The target was the lipocalin-like protein from Larkinella arboricola.

Target sequence: MRDIDFINRQYEVSYNIDSTKGMDSARIAGLLNAKTVLNFLEGGQGTVHTQWGMVSKDSSFNWKLQEDQLVINDQSYTVEKLFKGYKLKSDAEMLIFRQQP

Starting nanobody, numbered sequentially rather than by an antibody scheme: QVQLQESGGGLVQAGGSLRLSCAASGTISSFVRTGWYRQAPGKERELVAGIYSSGRTTYADSVKSRFTISRDNAKNTVYLQMNSLKPEDTAVYYCAARWTGLLPPDYWGQGTQVTVSS

Structure prediction before any mutation:
């Protein structure tokens, strides 16, 4: 797994629904209707765009590959390649990255 | 709806200790990470310590070995034990929780002031 496998690629993120326990109903509806797209850039940089209906937010993240793991900010994930994306697992969550067209 | 309330802040002499508490109205262990942030006047808010749903902890380098984060799931409370306090630890301390590691925290407390005199 190499940096070039991520650089200049976009992924839509799916969250594990079980992690919604304890949220209020309005927040759960927002999360389920959210579209979150990660854009991996050179120099260990990246952007996150999250859209909730008519509202959106942009933020940034840092990333690096360390051994067999993808580190995003301070969270390490093991990475399993899927047909069109990746499955990321940490000790705390599981995410699906689906490659954008 | 989850609400977070901090307590335990105050004035303490350098070298002293304080214990902060963050009580949650929801199930605290269901968040991917609950943590403590601090913001000194004129500075950006920074992560101090976090505890993951797995129980794994993380600390800012500036507080490592001096601060300890812990969680009591039965009381729905997260603690920050702060030992060997320094004047540079002076800040408003916030409890925060997030559903995922990719997004900023979803819930924030109102903050508690910690002042360390020299």
């Amino acid at each position: 797994m190499r940096d070039i496998d991520f650089i200049n690629r976009q992924y839509e993120v799916s969250y594990n629904i079980d992690s919604t326990k304890g949220m209020d109903s309005a927040r759960i509806a927002g999360l389920l209707n959210a579209k979150t797209v990660l854009n991996f850039l050179e120099g260990g940089q990246g952007t996150v765009h999250t859209q909730w209906g008519m509202v959106s937010k942009d933020s940034s993240f840092n990333w690096k590959l360390q051994e067999d793991q993808l580190v995003i900010n301070d969270q390490s994930y093991t990475v399993e390649k899927l047909f069109k994306g990746y499955k990321l697992k940490s000790d705390a969550e599981m995410l699906i990255f689906r490659q954008q067209p | 709806q989850v609400q977070l309330q901090e307590s335990g802040g105050g004035l303490v002499q350098a070298g002293g200790s304080l214990r902060l508490s963050c009580a949650a109205s929801g199930t605290i262990s269901s968040f991917v990470r609950t943590g403590w942030y601090r913001q000194a006047p004129g500075k950006e808010r920074e992560l101090v310590a976090g505890i993951y749903s797995s129980g794994r902890t993380t600390y800012a380098d500036s507080v490592k070995s001096r601060f300890t984060i812990s969680r009591d799931n039965a009381k729905n409370t997260v603690y920050l034990q702060m030992n060997s306090l320094k004047p540079e630890d002076t800040a408003v301390y916030y409890c925060a929780a997030r559903w995922t590691g990719l997004l900023p925290p979803d819930y924030w407390g109102q903050g508690t002031q910690v002042t360390v005199s020299s």

All structures and binding outcomes described here were computed predictions, and none was measured in an experiment.

The first step put arginine in place of the binder's Tyr52 in CDR2, with isoleucine in place of Thr100 and valine in place of Leu102 in CDR3. Predicted affinity decreased. Neither this variant nor the starting nanobody could be placed reliably on the target, so no contacts explained the difference. The starting sequence remained the template, the best design so far and the basis for the next step.

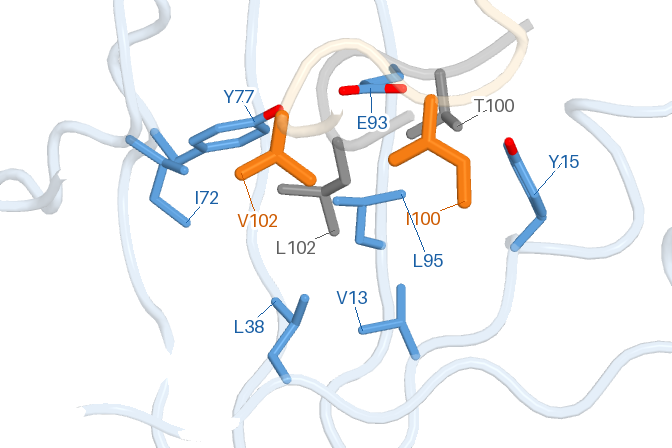
Valine in place of Leu102 and isoleucine in place of Thr100, with old side chains gray, new ones orange, and target residues including Tyr15, Ile72 and Glu93 blue. Each close-up shows one of several predicted models, with close polar atoms joined by dashes; the text follows the consensus of the predictions, so the two can differ.

Leucine in place of Trp99, in CDR3, increased predicted affinity greatly. The nanobody now took up a well-defined position, with Leu99 against the target's helix residues Ile28 and Leu31. This aliphatic patch probably accommodated a compact hydrophobic side chain more easily than a broad indole ring. The variant became the template.

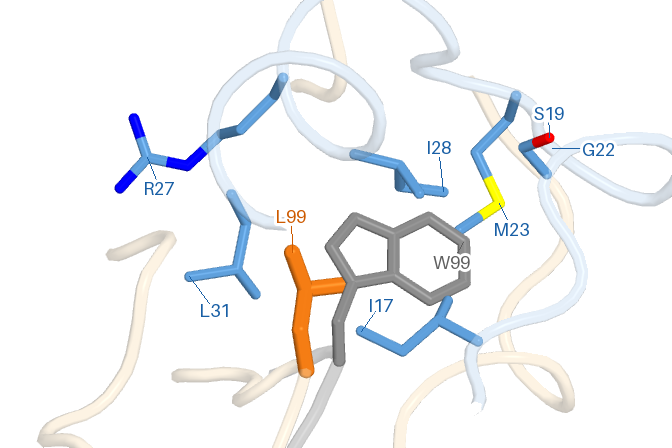
Leucine in place of Trp99, with the target's Met23, Ile28 and Leu31.

Asparagine in place of Thr58 in CDR2, together with serine in place of Thr100, was predicted to destabilize the complex. Position 58 made no lasting contact either way. Serine, like threonine, lay against the target's Tyr15 and hydrogen-bonded to its Glu93, and the binder's Leu103 even gained packing on the target's Tyr15 and Leu31. The contacts did not explain the decline, and the template stood.

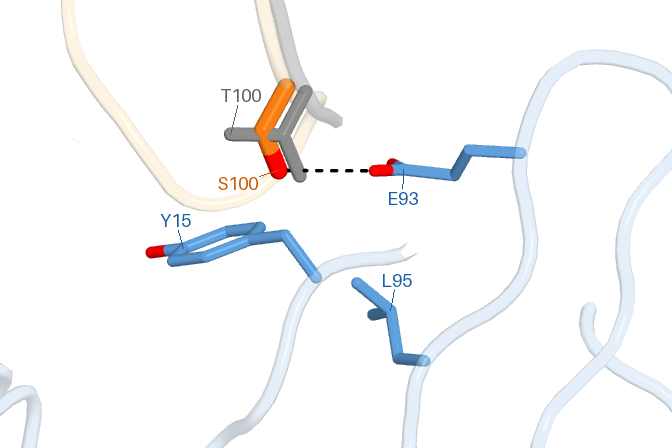
Serine in place of Thr100, with the target's Tyr15, Glu93 and Leu95.

The next step paired tyrosine in place of Phe31, in CDR1, with asparagine in place of Thr58. Predicted affinity was essentially unchanged. Tyr31 only grazed the target's Asp24, and Asn58 found no steady partner. The binder's Leu99 added packing on the target's Arg27 without evident benefit, and neither substitution was kept.

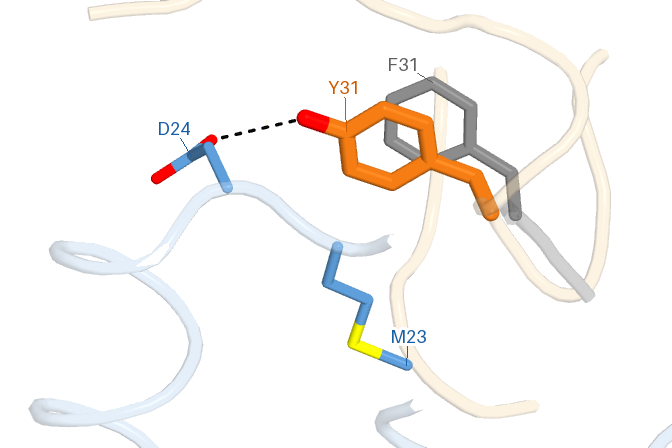
Tyrosine in place of Phe31, with the target's Met23 and Asp24.

In CDR1, valine in place of Thr27, tryptophan in place of Ser30 and lysine in place of Val32 decreased predicted affinity sharply. No reliable binding arrangement remained. In the template, Thr27 and Ser30 had brushed the target's Lys21, and Val32 had rested against its Glu93. The larger side chains may have crowded this edge of the interface, though no single one could be blamed.

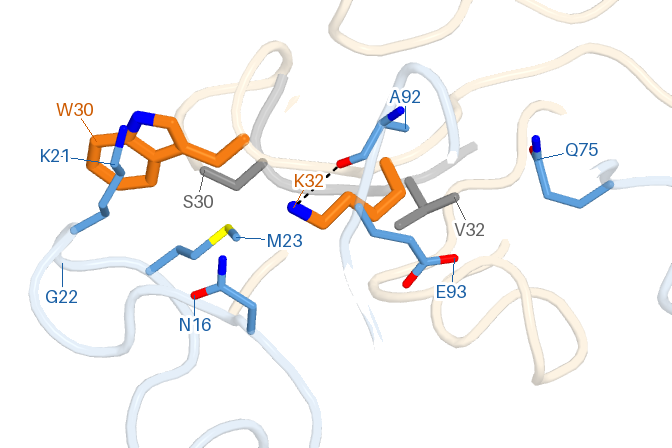
Lysine in place of Val32 and tryptophan in place of Ser30, with the target's Lys21, Met23 and Glu93.

Histidine in place of Arg56 in CDR2, asparagine in place of Thr100 and tryptophan in place of Leu102 were predicted to destabilize the complex severely. The nanobody's position became uncertain. Arg56 had formed a salt bridge with the target's Asp91, which a mostly neutral histidine would struggle to replace. Leu102 had nestled among the target's Val13, Tyr15, Leu38 and Ile72, a hydrophobic pocket perhaps too small for tryptophan.

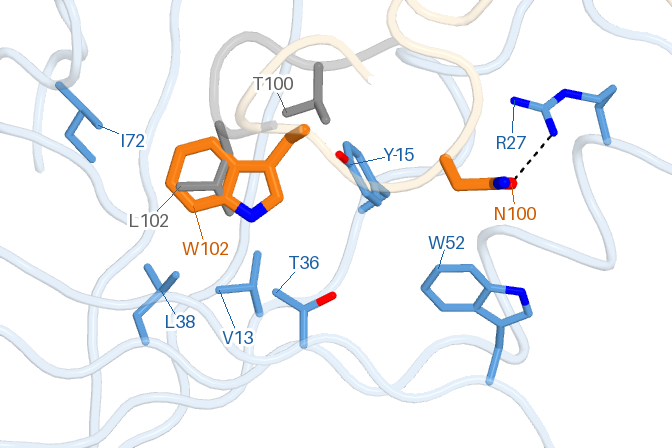
Tryptophan in place of Leu102 and asparagine in place of Thr100, with the target's Val13, Tyr15, Leu38 and Ile72.

With arginine in place of Tyr52, glutamine in place of Leu99 and phenylalanine in place of CDR3's Tyr107, predicted affinity fell steeply. The variant had no dependable placement. Tyr52 had leaned on the target's Gln75, and Tyr107 had hydrogen-bonded to its Asp24. Removing the hydroxyl at 107 or bringing a polar amide to the hydrophobic helix patch could each have contributed.

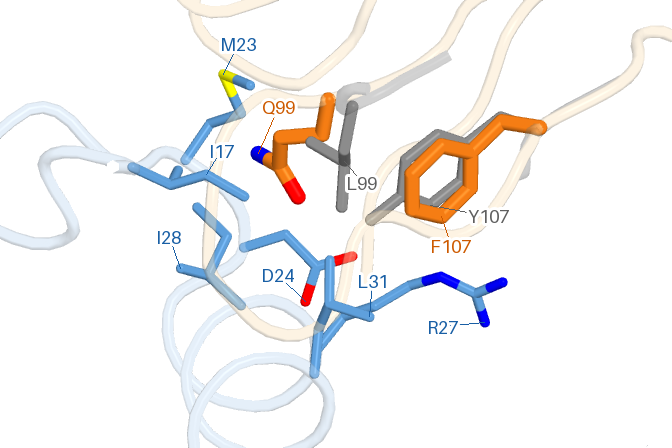
Glutamine in place of Leu99 and phenylalanine in place of Tyr107, overlaid on the template's pose, with the target's Asp24, Arg27, Ile28 and Leu31.

Three CDR3 substitutions followed: glutamine in place of Arg98, serine in place of Thr100 and isoleucine in place of Leu102. Predicted affinity increased, and all three entered the template. Position 98 had no steady contact before or after, and Ser100 preserved threonine's interactions. Ile102 gave up a backbone hydrogen bond to the target's Asn73 but kept the pocket contacts and also reached its Leu95. Elsewhere, the binder's Arg33 gained a salt bridge to the target's Asp74, and Leu103 settled against the target's Tyr15 and Leu31. A better-filled pocket was a plausible cause, although isoleucine was not tested alone.

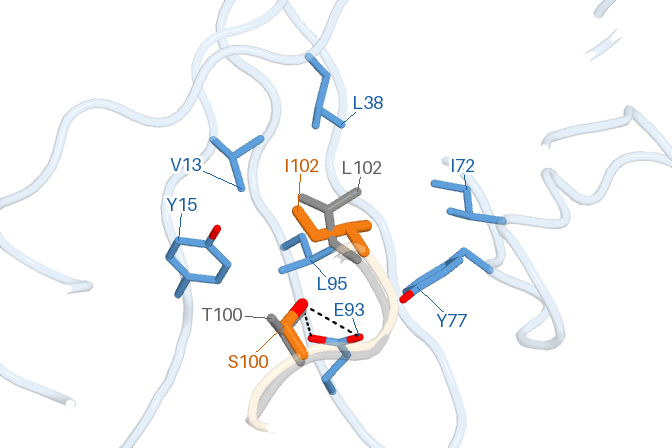
Isoleucine in place of Leu102 and serine in place of Thr100, with the target's Tyr15, Ile72, Glu93 and Leu95.

Phenylalanine in place of Tyr52 and threonine in place of Ser54, both in CDR2, plus asparagine in place of Ile102, caused a large decrease in predicted affinity. The complex lost its defined arrangement. Asparagine would be costly to bury in a hydrophobic pocket, though disturbing Ser54's hydrogen bond to the target's Asp91 may also have mattered.

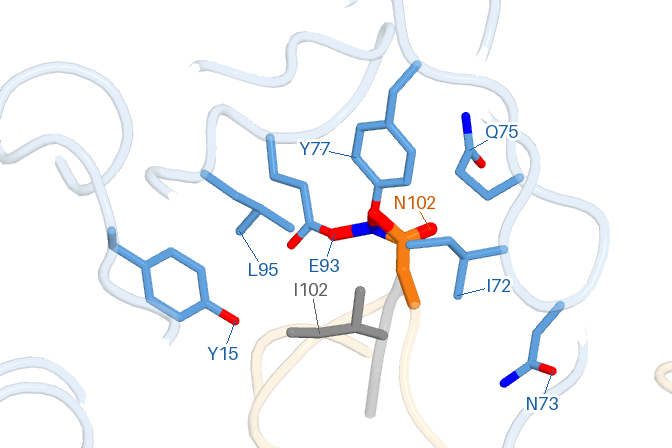
Asparagine in place of Ile102, with the target's Tyr15, Ile72 and Leu95.

Tryptophan in place of Ser53 in CDR2 and asparagine in place of Ser100 were predicted to destabilize the complex strongly. The nanobody shifted. Position 53 exchanged a hydrogen bond to the target's Ala92 backbone for packing on its Gly22, while Asn100 hydrogen-bonded to the target's Tyr15 instead of Glu93. The binder's Ile102 and Leu103 both lost contact with that tyrosine, suggesting a disturbance across CDR3.

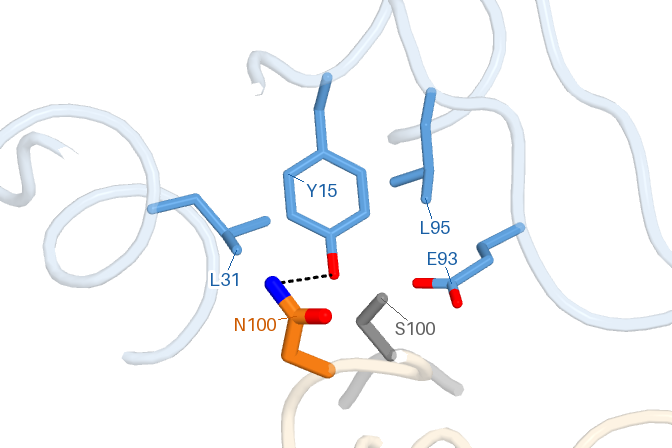
Asparagine in place of Ser100, with the target's Tyr15 and Glu93.

On its own, isoleucine in place of Ser100 decreased predicted affinity greatly. It still touched the target's Tyr15 but had no hydroxyl to offer Glu93. The binder's neighbouring Gly101 lost its backbone hydrogen bond to the target's Asn73, and Ile102 and Leu103 each lost some packing. A small hydroxyl-bearing residue here apparently helped seat the whole loop.

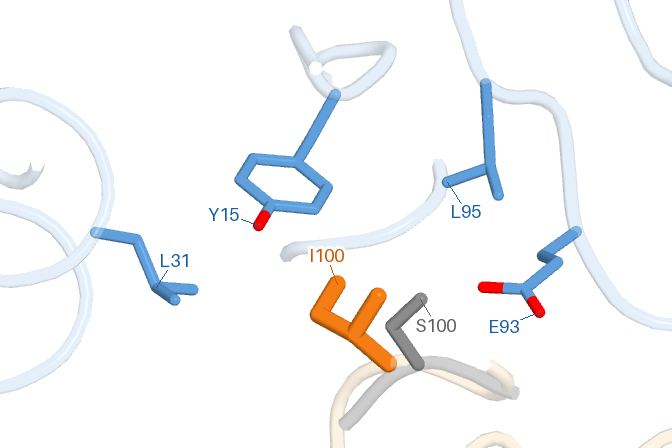
Isoleucine in place of Ser100, with the target's Tyr15, Leu31 and Glu93.

Tyrosine in place of Phe31, combined with leucine in place of Tyr107, was predicted to stabilize the complex. Phe31 had rested on the target's Met23, whereas Tyr31 hydrogen-bonded to its Asp24 and Arg27. Leu107 only skimmed those two residues, giving up Tyr107's bond to Asp24. New hydrogen bonds also joined the binder's Val2 backbone, Ser30 and Arg56 to the target's Asp24, Asp18 backbone and Gln75, respectively. Tyr31 had brought no evident gain while Tyr107 was present, so the smaller leucine may have let it take over this polar site. Both substitutions joined the template.

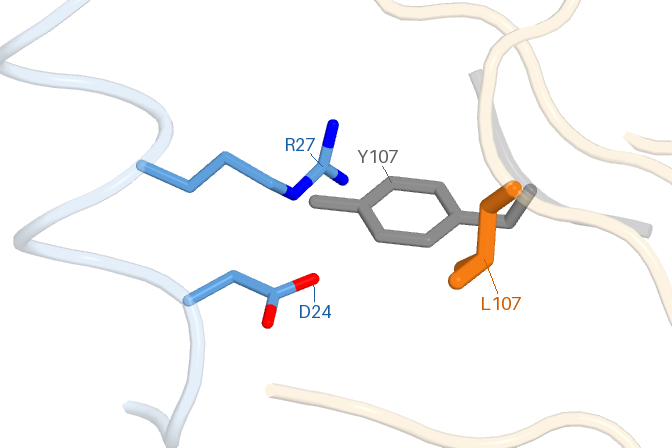
Leucine in place of Tyr107, with the target's Asp24 and Arg27.

Serine in place of Thr27 and tyrosine in place of CDR3's Leu103 lowered predicted affinity sharply. Ser27 gained a hydrogen bond to the target's Lys21 backbone. Tyr103 reached the target's Thr36 and Val48 but abandoned leucine's packing on Tyr15 and Leu31, and the binder's Tyr31 lost its bond to the target's Asp24. The new contacts apparently could not repay those lost.

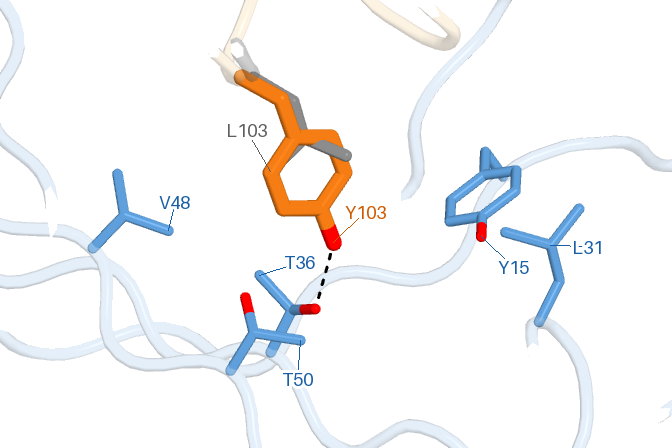
Tyrosine in place of Leu103, with the target's Tyr15, Leu31, Thr36 and Val48.

Next came phenylalanine in place of Tyr31 and asparagine in place of Ser54, which were predicted to destabilize the complex greatly. Phe31 still lay against the target's Arg27 but, lacking a hydroxyl, lost tyrosine's hydrogen bonds. Asn54 bonded to the backbone of the target's Asp91 rather than its side chain. Either change could have loosened the polar network, and the binder's Val2 and Ser30 lost their hydrogen bonds too.

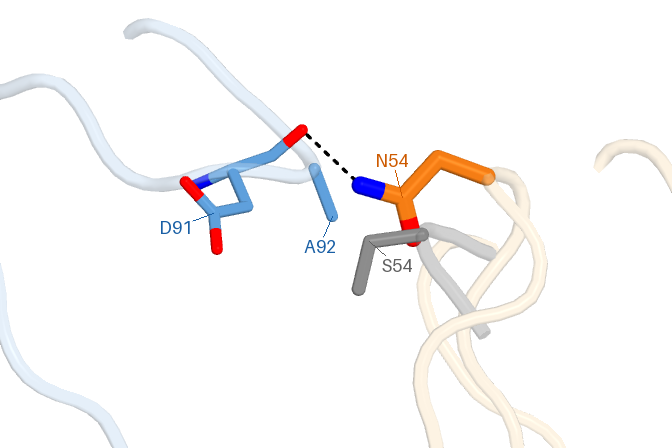
Asparagine in place of Ser54, with the target's Asp91 and Ala92.

Tyrosine in place of Ser54, made alone, decreased predicted affinity. The ring lay against the target's Asp91 and Ala92, but serine's hydrogen bond disappeared, as did the one from the binder's Arg56 to the target's Gln75. A short side chain probably held its hydroxyl at a better distance for the aspartate.

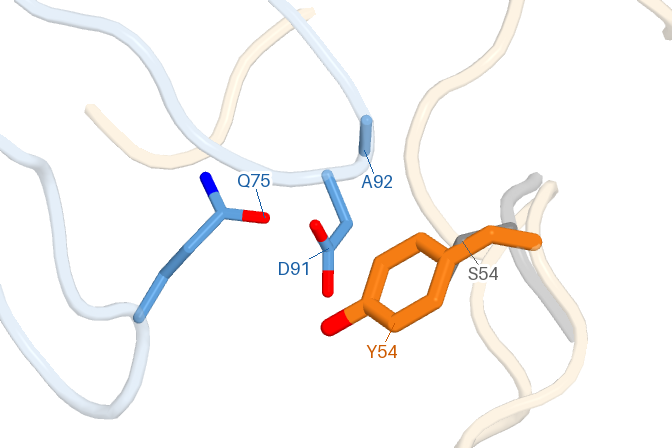
Tyrosine in place of Ser54, with the target's Gln75, Asp91 and Ala92.

With tryptophan in place of Ser53 and phenylalanine in place of Leu99, predicted affinity declined. Trp53 met the target's Lys21, whereas serine had grazed its Ala92. Phe99 kept contact with the target's Leu31 but traded Ile28 for Tyr15, and the binder's Val2 came away from the target's Asp24. The ring at 99 may have fitted the helix less well, though the two effects could not be separated.

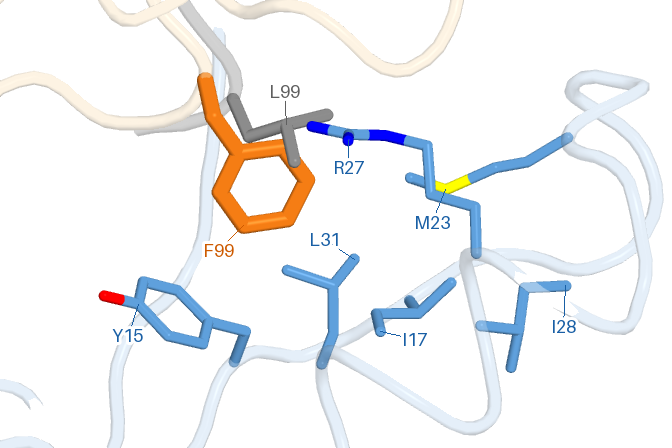
Phenylalanine in place of Leu99, with the target's Tyr15, Ile28 and Leu31.

Phenylalanine in place of Tyr31 together with tryptophan in place of Leu99 was predicted to destabilize the complex severely. Phe31 lost the hydrogen bonds and scarcely reached the target's Arg27. Trp99 spread across the target's Tyr15, Met23 and Leu31 but missed Ile28. Both changes plausibly weakened the hold on the helix region.

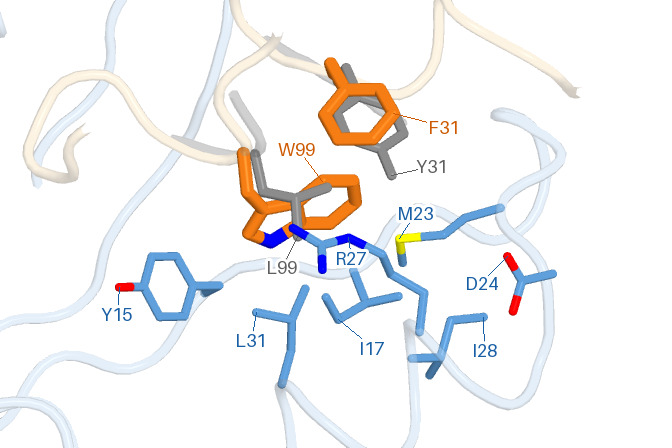
Tryptophan in place of Leu99 and phenylalanine in place of Tyr31, with the target's Met23, Asp24, Arg27 and Ile28.

Leucine in place of Tyr31, serine in place of Leu99 and lysine in place of Leu103 produced a large drop in predicted affinity. The binder's position 31 lost all steady contact, Ser99 merely brushed the target's Glu93, and Lys103 only skimmed its Tyr15 and Thr50. Removing hydrogen bonds and hydrophobic packing together probably accounted for the loss.

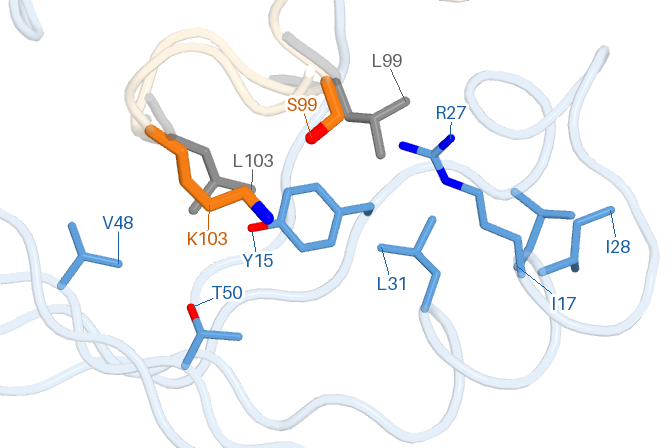
Serine in place of Leu99 and lysine in place of Leu103, with the target's Tyr15, Ile28, Leu31 and Thr50.

Tryptophan in place of Leu99, with no other substitution, decreased predicted affinity greatly. The indole again contacted the target's Tyr15, Met23 and Leu31 while missing Ile28. The binder's Tyr31 lost its bond to the target's Asp24, and Ile102 lost its packing on the target's Tyr15. This mirrored the second step and suggested that bulk at 99 displaced other useful contacts.

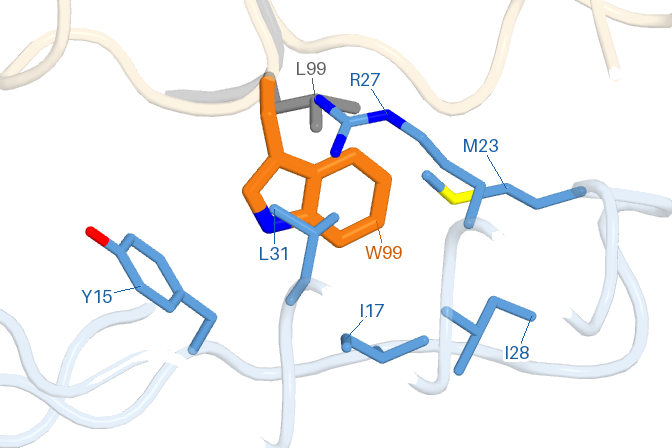
Tryptophan in place of Leu99, with the target's Tyr15, Met23, Ile28 and Leu31.

The best design overall was the template from the twelfth step, whose predicted affinity was far above that of the start. It carried Tyr31, Gln98, Leu99, Ser100, Ile102 and Leu107, and its interface was modelled with confidence.

Final sequence: QVQLQESGGGLVQAGGSLRLSCAASGTISSYVRTGWYRQAPGKERELVAGIYSSGRTTYADSVKSRFTISRDNAKNTVYLQMNSLKPEDTAVYYCAAQLSGILPPDLWGQGTQVTVSS

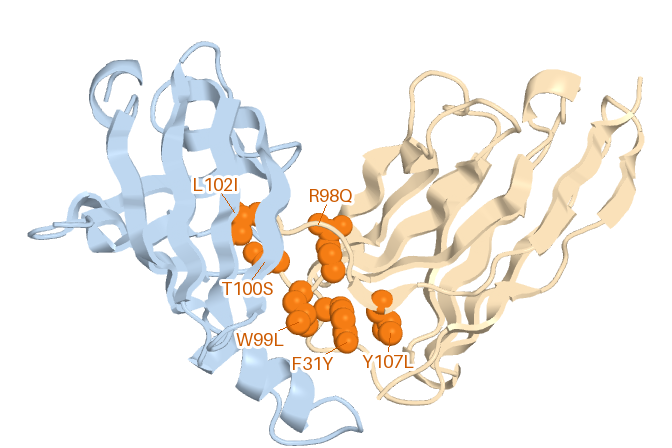
The whole final complex, with the target pale blue, the binder pale orange and the side chains that differ from the start as orange spheres.

The predictions favored a binder whose CDR3 presented medium-sized aliphatic side chains: Leu99 against the target's Ile28 and Leu31, Ile102 in the target's pocket of Val13, Tyr15, Leu38, Ile72 and Leu95, and Leu103 on the target's Tyr15 and Leu31. Between them, they favored a small hydroxyl-bearing residue at 100 for the target's Glu93, with the Gly101 backbone bonding to the target's Asn73 and Glu93. Around this core, the preferred design matched target charges with polar partners: Tyr31 for the target's Asp24 and Arg27, Asp106 for its Arg27, and Ser54 and Arg56 for its Asp91.

The clearest things to avoid, each lowering predicted affinity as a single substitution, were tryptophan at 99, isoleucine at 100 and tyrosine at 54. Combined substitutions argued less directly against polar residues at 99, 102 or 103, aromatic rings at those positions, and removing the hydroxyl of Tyr31. Larger side chains often found new contacts, but the predictions generally favored those that fitted without disturbing their neighbours.